# Mutating a nanobody against 1D-myo-inositol 2-acetamido-2-deoxy-alpha-D-glucopyranoside deacetylase

The target deacetylase: MNKKKVLVIVAHPDDETIWMGGTLFRNKNKWDTTIISLCRKDDSDRAPKFFKVCQEYNAKGFMSNLEDEELSPVELSQVIARIKKFAGKEYDYIFTHGKNGEYGHKRHIDTHNAVKKMLEDKSLKSKNVLFFAYTQVNAPKTDTGFDCYVDTNADKFISLNKIESLRKKEMIKMIYGFQNNGFEERNSRDKEAFNLS

The starting nanobody (numbered sequentially, not by an antibody scheme): QVQLVETGGGLVQPGGSLRLSCAASGFNFRSYTMGWARQVPGKGLEWVSYITRKGKALYQDSVKGRFTISRDNAKSTVYLQMNSLKPEDTAVYYCATGFAPILGRVFGSSWGQGTQVTVSS

Here is the predicted structure of the unmutated complex.
């Protein structure tokens, strides 16, 4: 029985868990998964934690150093080149950021646009392409204003069971070390959503 | 667990100076962009300044030349030196880690409780 070949492309170490960590955990024994984080390879704190999280998902992890501090514009070709360094040509599933970048983060949007371009020119191929489907439109007001909720118009929903929800939050709090009730924990929902391409 | 504690606020006359400090703990401070945002009563947060992991400082236009952000990685502390203070600078000042201005708003992965700065005759 052949495992599904899966590629996950995210901007930051934590995005793979915030937006799809329950899905990754559910499928860790069924998928041959590669996770690429485009930013923060030179982060001596976050990078080891990302690789540890990838081990928890039975996934191969790779990192690059896409600009992530000034958030200055980057050329799409540079984002594509960083993906090409680690990605194969063909997959059963590709997961990446939504068109809206979830809460509008420029590197999330850059990642979406790079993957979309690679799919259009066929330098990257997949049987299924899934974009994270989260929005702020139906969010309760918060004092930060960045909290995301599943997009009720999404094409696909995954409801996490109790174990999956617990493991997702453990990755965020115990491995990555994010604050209790901080952005990363609050947005690590027990329901995950995707738009099909 | 992440803690951010701001100090150094207070009452000061126009033209005066204050130095804010934000003491950080519970994370690898040197690996995070740190920043300051402020909230005028009845208004939303606005970014003031941030400093990258490598020490590059960025400022909003209204504070350029008057405010200086710095970091001391050995003490896990970020500072905001505020000079030539104006009544318009009156606000609660918040420190944040993972700081980014995004779409005209202010993102932080974790926030302090804030320190009041009041600039008044």
């Amino acid at each position: 029985m052949n495992k599904k070949k899966v590629l996950v492309i995210v901007a930051h170490p934590d995005d793979e868990t915030i937006w799809m960590g329950g899905t990754l955990f559910r499928n860790k024994n069924k998928w041959d998964t590669t996770i690429i984080s485009l930013c923060r390879k030179d982060d001596s704190d976050r990078a080891p934690k990302f690789f540890k999280v990838c081990q928890e998902y039975n996934a191969k992890g790779f990192m690059s150093n896409l600009e992530d501090e000034e958030l200055s514009p980057v050329e799409l070709s540079q984002v594509i080149a960083r993906i090409k360094k680690f990605a194969g040509k063909e997959y059963d599933y590709i997961f990446t950021h939504g068109k809206n970048g979830e809460y509008g983060h420029k590197r999330h949007i850059d990642t979406h646009n790079a993957v979309k371009k690679m799919l259009e020119d066929k330098s990257l191929k997949s049987k299924n392409v899934l974009f994270f489907a989260y929005t702020q439109v139906n969010a309760p007001k918060t004092d930060t204003g960045f909290d995301c909720y599943v997009d009720t118009n999404a094409d696909k929903f995954i409801s996490l069971n109790k174990i999956e929800s617990l493991r997702k939050k453990e990755m965020i709090k115990m491995i990555y070390g994010f604050q209790n009730n901080g952005f990363e924990e609050r947005n690590s929902r027990d329901k995950e959503a995707f738009n099909l391409s | 667990q992440v803690q951010l504690v701001e100090t150094g606020g207070g009452l000061v006359q126009p033209g005066g100076s204050l130095r804010l400090s934000c003491a950080a703990s519970g994370f690898n401070f040197r690996s995070y962009t740190m920043g300051w945002a402020r909230q005028v009563p009845g208004k939303g947060l606005e970014w003031v300044s941030y400093i990258t992991r490598k020490g590059k400082a960025l400022y909003q236009d209204s504070v350029k030349g008057r405010f200086t952000i710095s970091r001391d990685n050995a003490k896990s502390t970020v500072y905001l030196q505020m000079n030539s203070l104006k009544p318009e600078d009156t606000a609660v000042y918040y420190c944040a880690t993972g700081f980014a201005p995004i779409l005209g708003r202010v993102f932080g992965s974790s926030w302090g409780q804030g320190t009041q700065v009041t600039v008044s005759s």

All structures and binding outcomes here are predicted, and none has been measured.

1. N28S leaves predicted binding essentially unchanged. This CDR1 asparagine rests against target D45, and serine does the same, which suggests that the contact has no particular need for the amide. Binder R53 also settles against target R40, without a net benefit. The starting design remains the current lead.

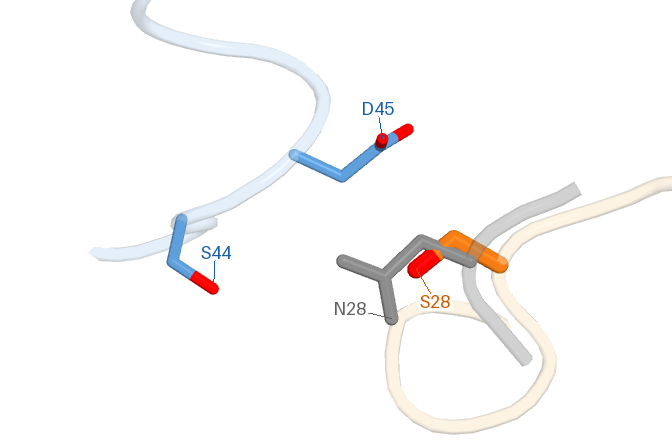
N28S beside target S44 and D45, with the old side chain in gray, the new one in orange and target residues in blue. Dashes in these pictures mark polar contacts in a single prediction; the text goes by what most predictions agree on, which may be fewer bonds.

2. With I102F and R105M, both in CDR3, computed binding goes down. Binder I102 fits against target Y103, G104, H105 and F146, whereas phenylalanine keeps only Y103 and H105. Methionine at 105 still lies against target F146 but cannot replace arginine's hydrogen bond to the backbone of target G145. Binder L103 also loses target G104. Either poorer shape matching or the missing hydrogen bond could be responsible, and neither mutation is kept.

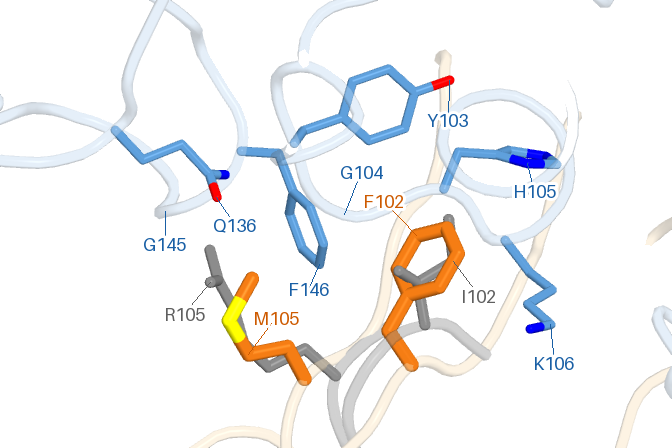
I102F and R105M with target Y103, G104, H105, G145 and F146.

3. Y32I with T33F makes no appreciable difference to predicted affinity. In CDR1, Y32 only grazes target D45, R46 and F178, and isoleucine has no lasting contact. The larger ring at 33 turns a marginal approach to target E69 into packing, and binder K54 adds packing and a backbone hydrogen bond to that glutamate. These extra contacts bring no net gain, so the current lead stays.

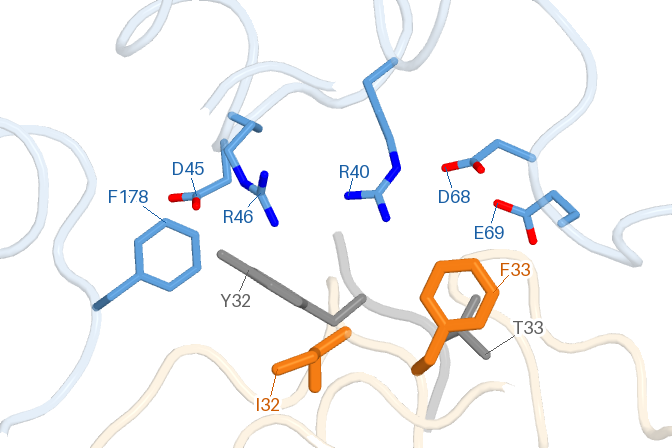
Y32I and T33F with target D45, R46, E69 and F178.

4. A100V plus S110E comes out level with the current lead in the calculation. Valine reaches target L71 and H105, where alanine only brushes L71. Further along CDR3, glutamate gives up serine's hydrogen bond and packing with target Q179. Binder I102 also loses target H105, and binder L103 loses target G104. Gains and losses may cancel, and the pair is not carried forward.

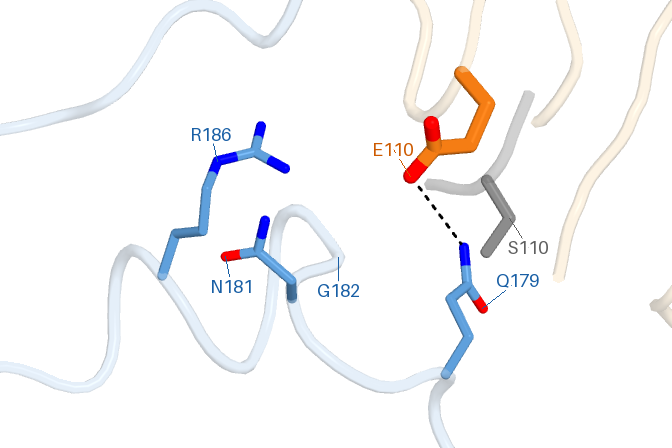
S110E with target Q179, G182 and R186.

5. N28D and R53H together make predicted binding weaker. In CDR2, R53 forms salt bridges with target D42 and E69, while the shorter, mostly neutral histidine manages only a hydrogen bond to E69. Aspartate at 28 meanwhile puts a negative charge beside target D45. Both mutations look poorly suited to this acidic surface, though their effects cannot be separated. Both are dropped.

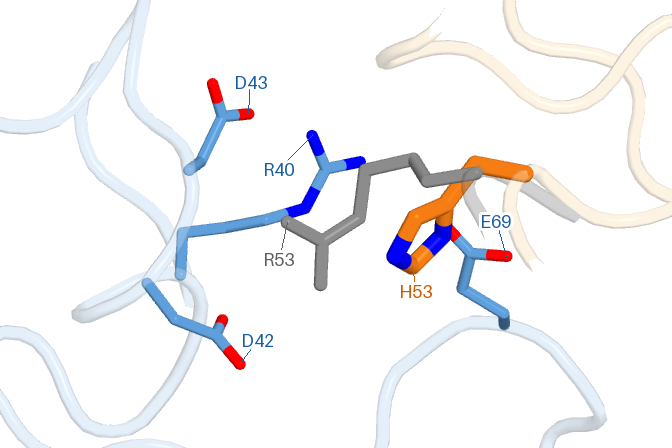
R53H with target R40, D42, D43 and E69.

6. The candidate carrying S31K and K56R is disfavored by the calculation. Lysine at 31 in CDR1 reaches target D45, which serine hardly meets, and arginine at 56 in CDR2 preserves the packing and salt bridge with target E70. However, binder R53 loses its salt bridge to target D42 and its backbone hydrogen bond to E69, and comes up against target R40. That disturbance may outweigh any benefit of added positive charge. The current lead is unchanged.

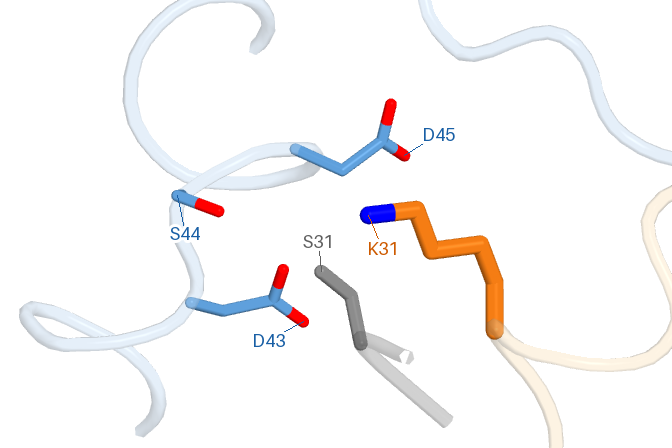
S31K with target D43, S44 and D45.

7. For S110V alone, computed binding holds steady. Valine stays against target Q179 but has no hydroxyl for the hydrogen bond that serine makes. That bond therefore seems to contribute little, as is common for polar contacts that compete with water. Serine is retained.

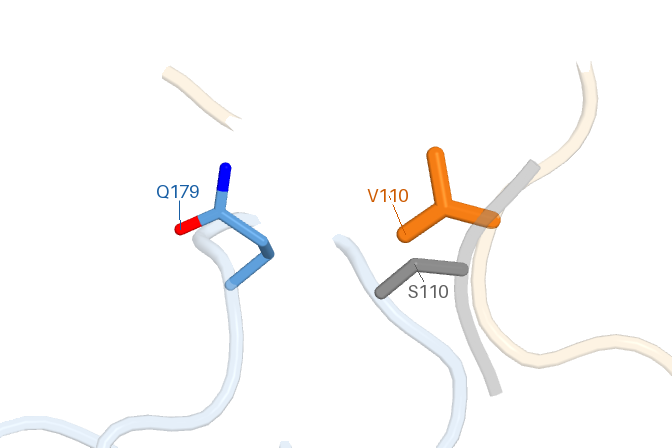
S110V with target Q179.

8. With G26S and L103P, predicted affinity rises. Position 26 in CDR1 has no stable target contact before or after, and proline at 103 in CDR3 touches target G104 more lightly than leucine does. Elsewhere, binder S31, R53 and K54 gain packing against target D45, R40 and E69 respectively, while binder S110 loses its hydrogen bond to target Q179. The mutated residues' own contacts do not explain the gain. Replacing glycine and introducing proline both restrict a backbone, so better-positioned loops are one possibility. This candidate becomes the current lead.

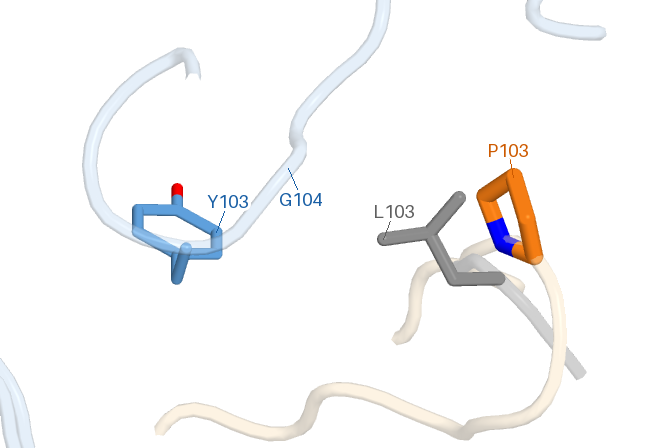
L103P with target Y103 and G104.

9. A100G and P101R cause the modelled interface to deteriorate. Both original CDR3 residues lightly touch target L71, and neither replacement holds a contact. Binder I102 loses target G104 and binder R105 loses a hydrogen bond to target Q136, although the bond from binder S110 to target Q179 returns. Adding glycine while removing the adjacent proline may loosen the loop too much. The pair is set aside.

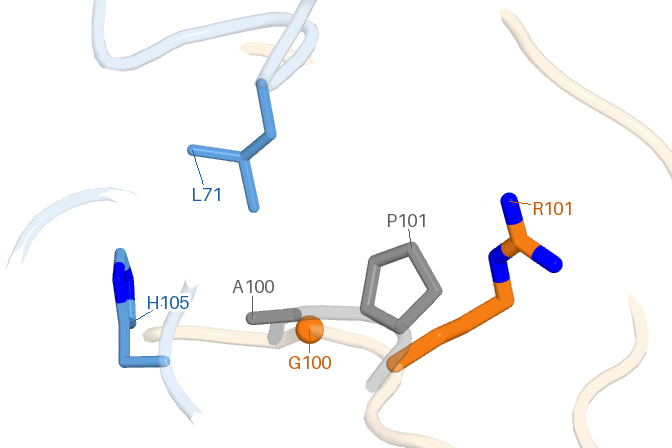
A100G and P101R with target L71 and H105.

10. With A100W as the only mutation, predicted affinity falls. Tryptophan does lie against target L71, and binder S31 and S110 gain hydrogen bonds to target D43 and Q179. But binder Y50 and L58 lose their hold on target E70, and binder I102 loses target G104. The bulky indole probably makes its contact by displacing others, so alanine stays.

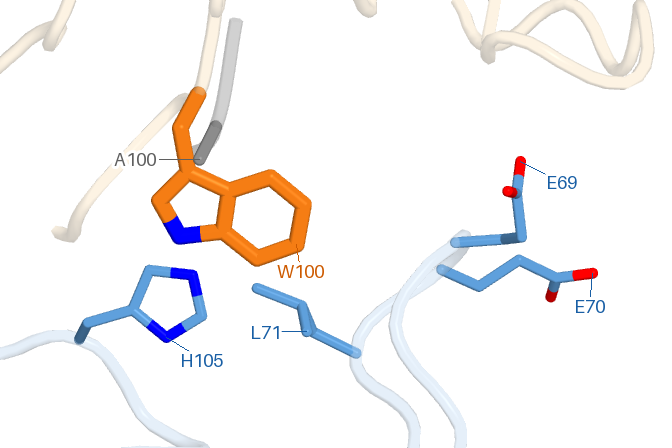
A100W with target E69, E70, L71 and H105.

11. F107Y is favored by the calculation. This CDR3 ring keeps its packing against target Y103 and F183, gives up F146, and gains a hydrogen bond to target E184. Tyrosine plausibly suits the site because it offers an aromatic face to the rings and a hydroxyl to the carboxylate. Binder R105 and S110 also gain hydrogen bonds to target N138 and Q179, while binder R53 and I102 lose packing with target R40 and G104. Y107 joins the current lead.

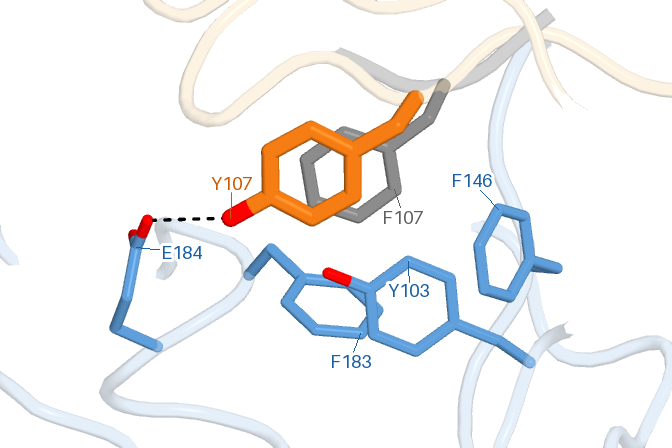
F107Y with target Y103, F146, F183 and E184.

12. Combining A57G with P101R makes predicted binding stronger. Position 57 in CDR2 has no persistent target contact either way. At 101, proline's faint contact with target L71 gives way to a hydrogen bond from arginine to the backbone of target E70. Binder T33 and Y50 gain hydrogen bonds to target E69, while binder S31 leaves target D45 and binder K54 loses its salt bridge to target D42. The same arginine finds no partner alongside G100 in candidate 9, so its value seems to depend on context, and A57G may contribute too. Both mutations enter the current lead.

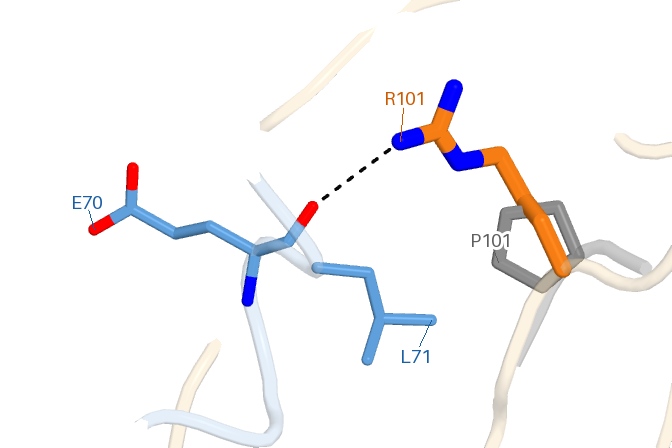
P101R with target E70 and L71.

13. With Y50T and T52S, computed binding goes down sharply. In the current lead, Y50 hydrogen-bonds to the backbone of target E69 and E70, and T52 sits against E69. The candidate cannot be placed reliably on the target, so its contacts are unknown. Shortening both CDR2 side chains may remove support for the grip on this acidic loop. Neither mutation is kept.

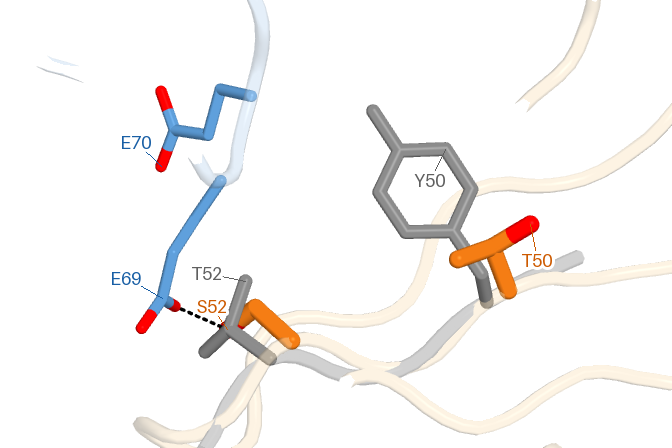
Y50T and T52S with target E69 and E70.

14. Predicted binding is weaker after the reversion Y107F. Phenylalanine keeps target Y103 and F183 and recovers F146, but the hydrogen bond to target E184 disappears, and binder P103 comes away from target G104. New hydrogen bonds from binder N28 and S31 to target D45 and R40 do not compensate. Together with candidate 11, this supports the value of the hydroxyl in two backgrounds, and tyrosine stays.

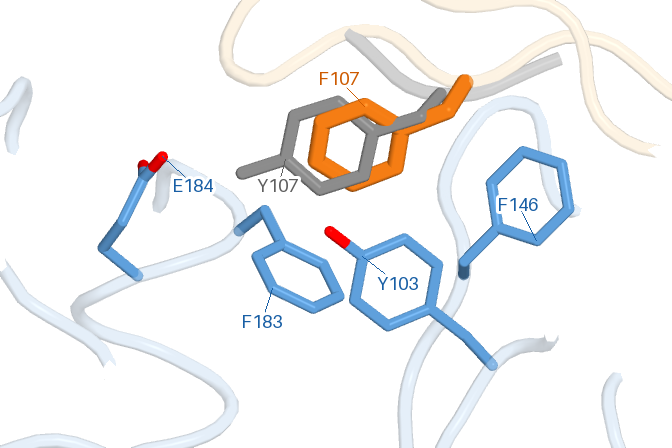
Y107F with target Y103, F146, F183 and E184.

15. T52R with I102L is strongly disfavored by the calculation. Binder T52 normally meets target E69, and I102 covers target Y103, G104 and F146, but the candidate has no dependable bound arrangement to compare. Arginine may be too large at 52 despite its complementary charge, or leucine's different branching may fit badly at 102. The current lead stands.

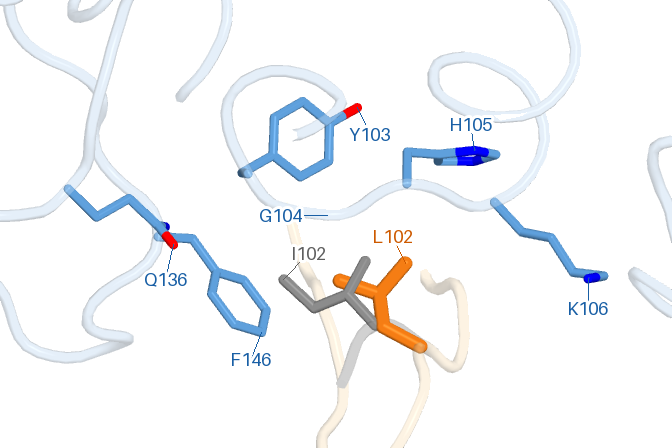
I102L with target Y103, G104, H105 and F146.

16. With P103F and R105D, the modelled interface deteriorates badly. Phenylalanine keeps proline's contact with target G104 and adds I109, and binder N28 gains a hydrogen bond to target D45. Aspartate at 105, however, loses both arginine's hydrogen bond to target Q136 and its packing against F146. A short, negative side chain probably cannot do either job, and losing proline's rigidity may add to the cost. The pair is discarded.

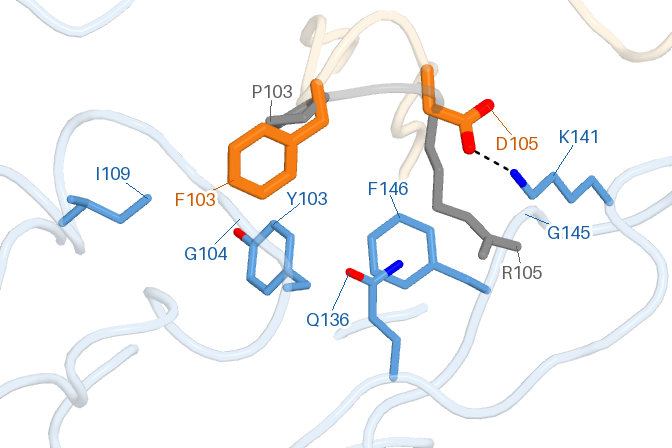
P103F and R105D with target G104, I109, Q136 and F146.

The best design overall is candidate 12, which carries G26S, A57G, P101R, L103P and F107Y. Its predicted binding is far stronger than that of the starting nanobody, and its interface is modelled with confidence.

Its sequence: QVQLVETGGGLVQPGGSLRLSCAASSFNFRSYTMGWARQVPGKGLEWVSYITRKGKGLYQDSVKGRFTISRDNAKSTVYLQMNSLKPEDTAVYYCATGFARIPGRVYGSSWGQGTQVTVSS

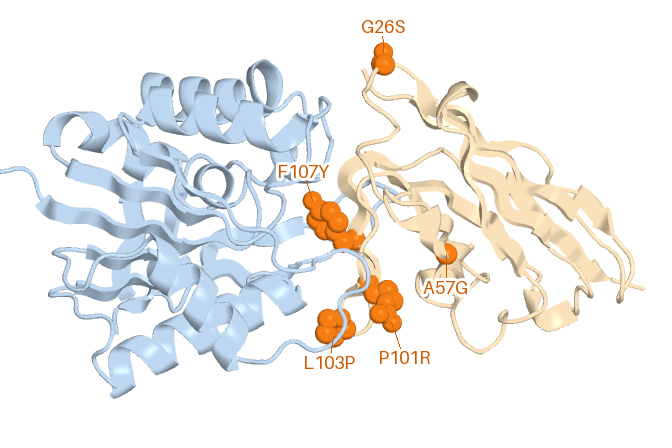
The whole final complex, with the target in pale blue, the binder in pale orange and the side chains that differ from the start as orange spheres.

The predictions favor a binder that serves two kinds of target surface. The acidic loops around target D42, D43, E69 and E70 call for well-placed positive charges and hydrogen-bond donors. In the final design, binder R53 forms salt bridges with target D42, D43 and E69, and binder K56 with E70. Binder T33, Y50 and R101 supply hydrogen bonds to the E69–E70 stretch, while T52 and L58 rest against it.

The more aromatic surface around target Y103, F146 and F183 calls for closely fitting CDR3 side chains. The best-supported choice is tyrosine at binder 107, which both packs and reaches target E184. The predictions also favor keeping isoleucine at 102, proline at 103 and the long, hydrogen-bonding arginine at 105, although that evidence comes from paired mutations. A small side chain suits binder 100, while positions 28 and 110 tolerate serine and valine respectively.

The calculations argue against tryptophan at binder 100 and, less directly, against glycine there, acidic residues at 28 or 105, histidine at 53, and the tested replacements of Y50 and T52. Extra bulk or positive charge is not enough to raise predicted affinity, so judge each new contact by what happens to the existing CDR2 and CDR3 contacts around it.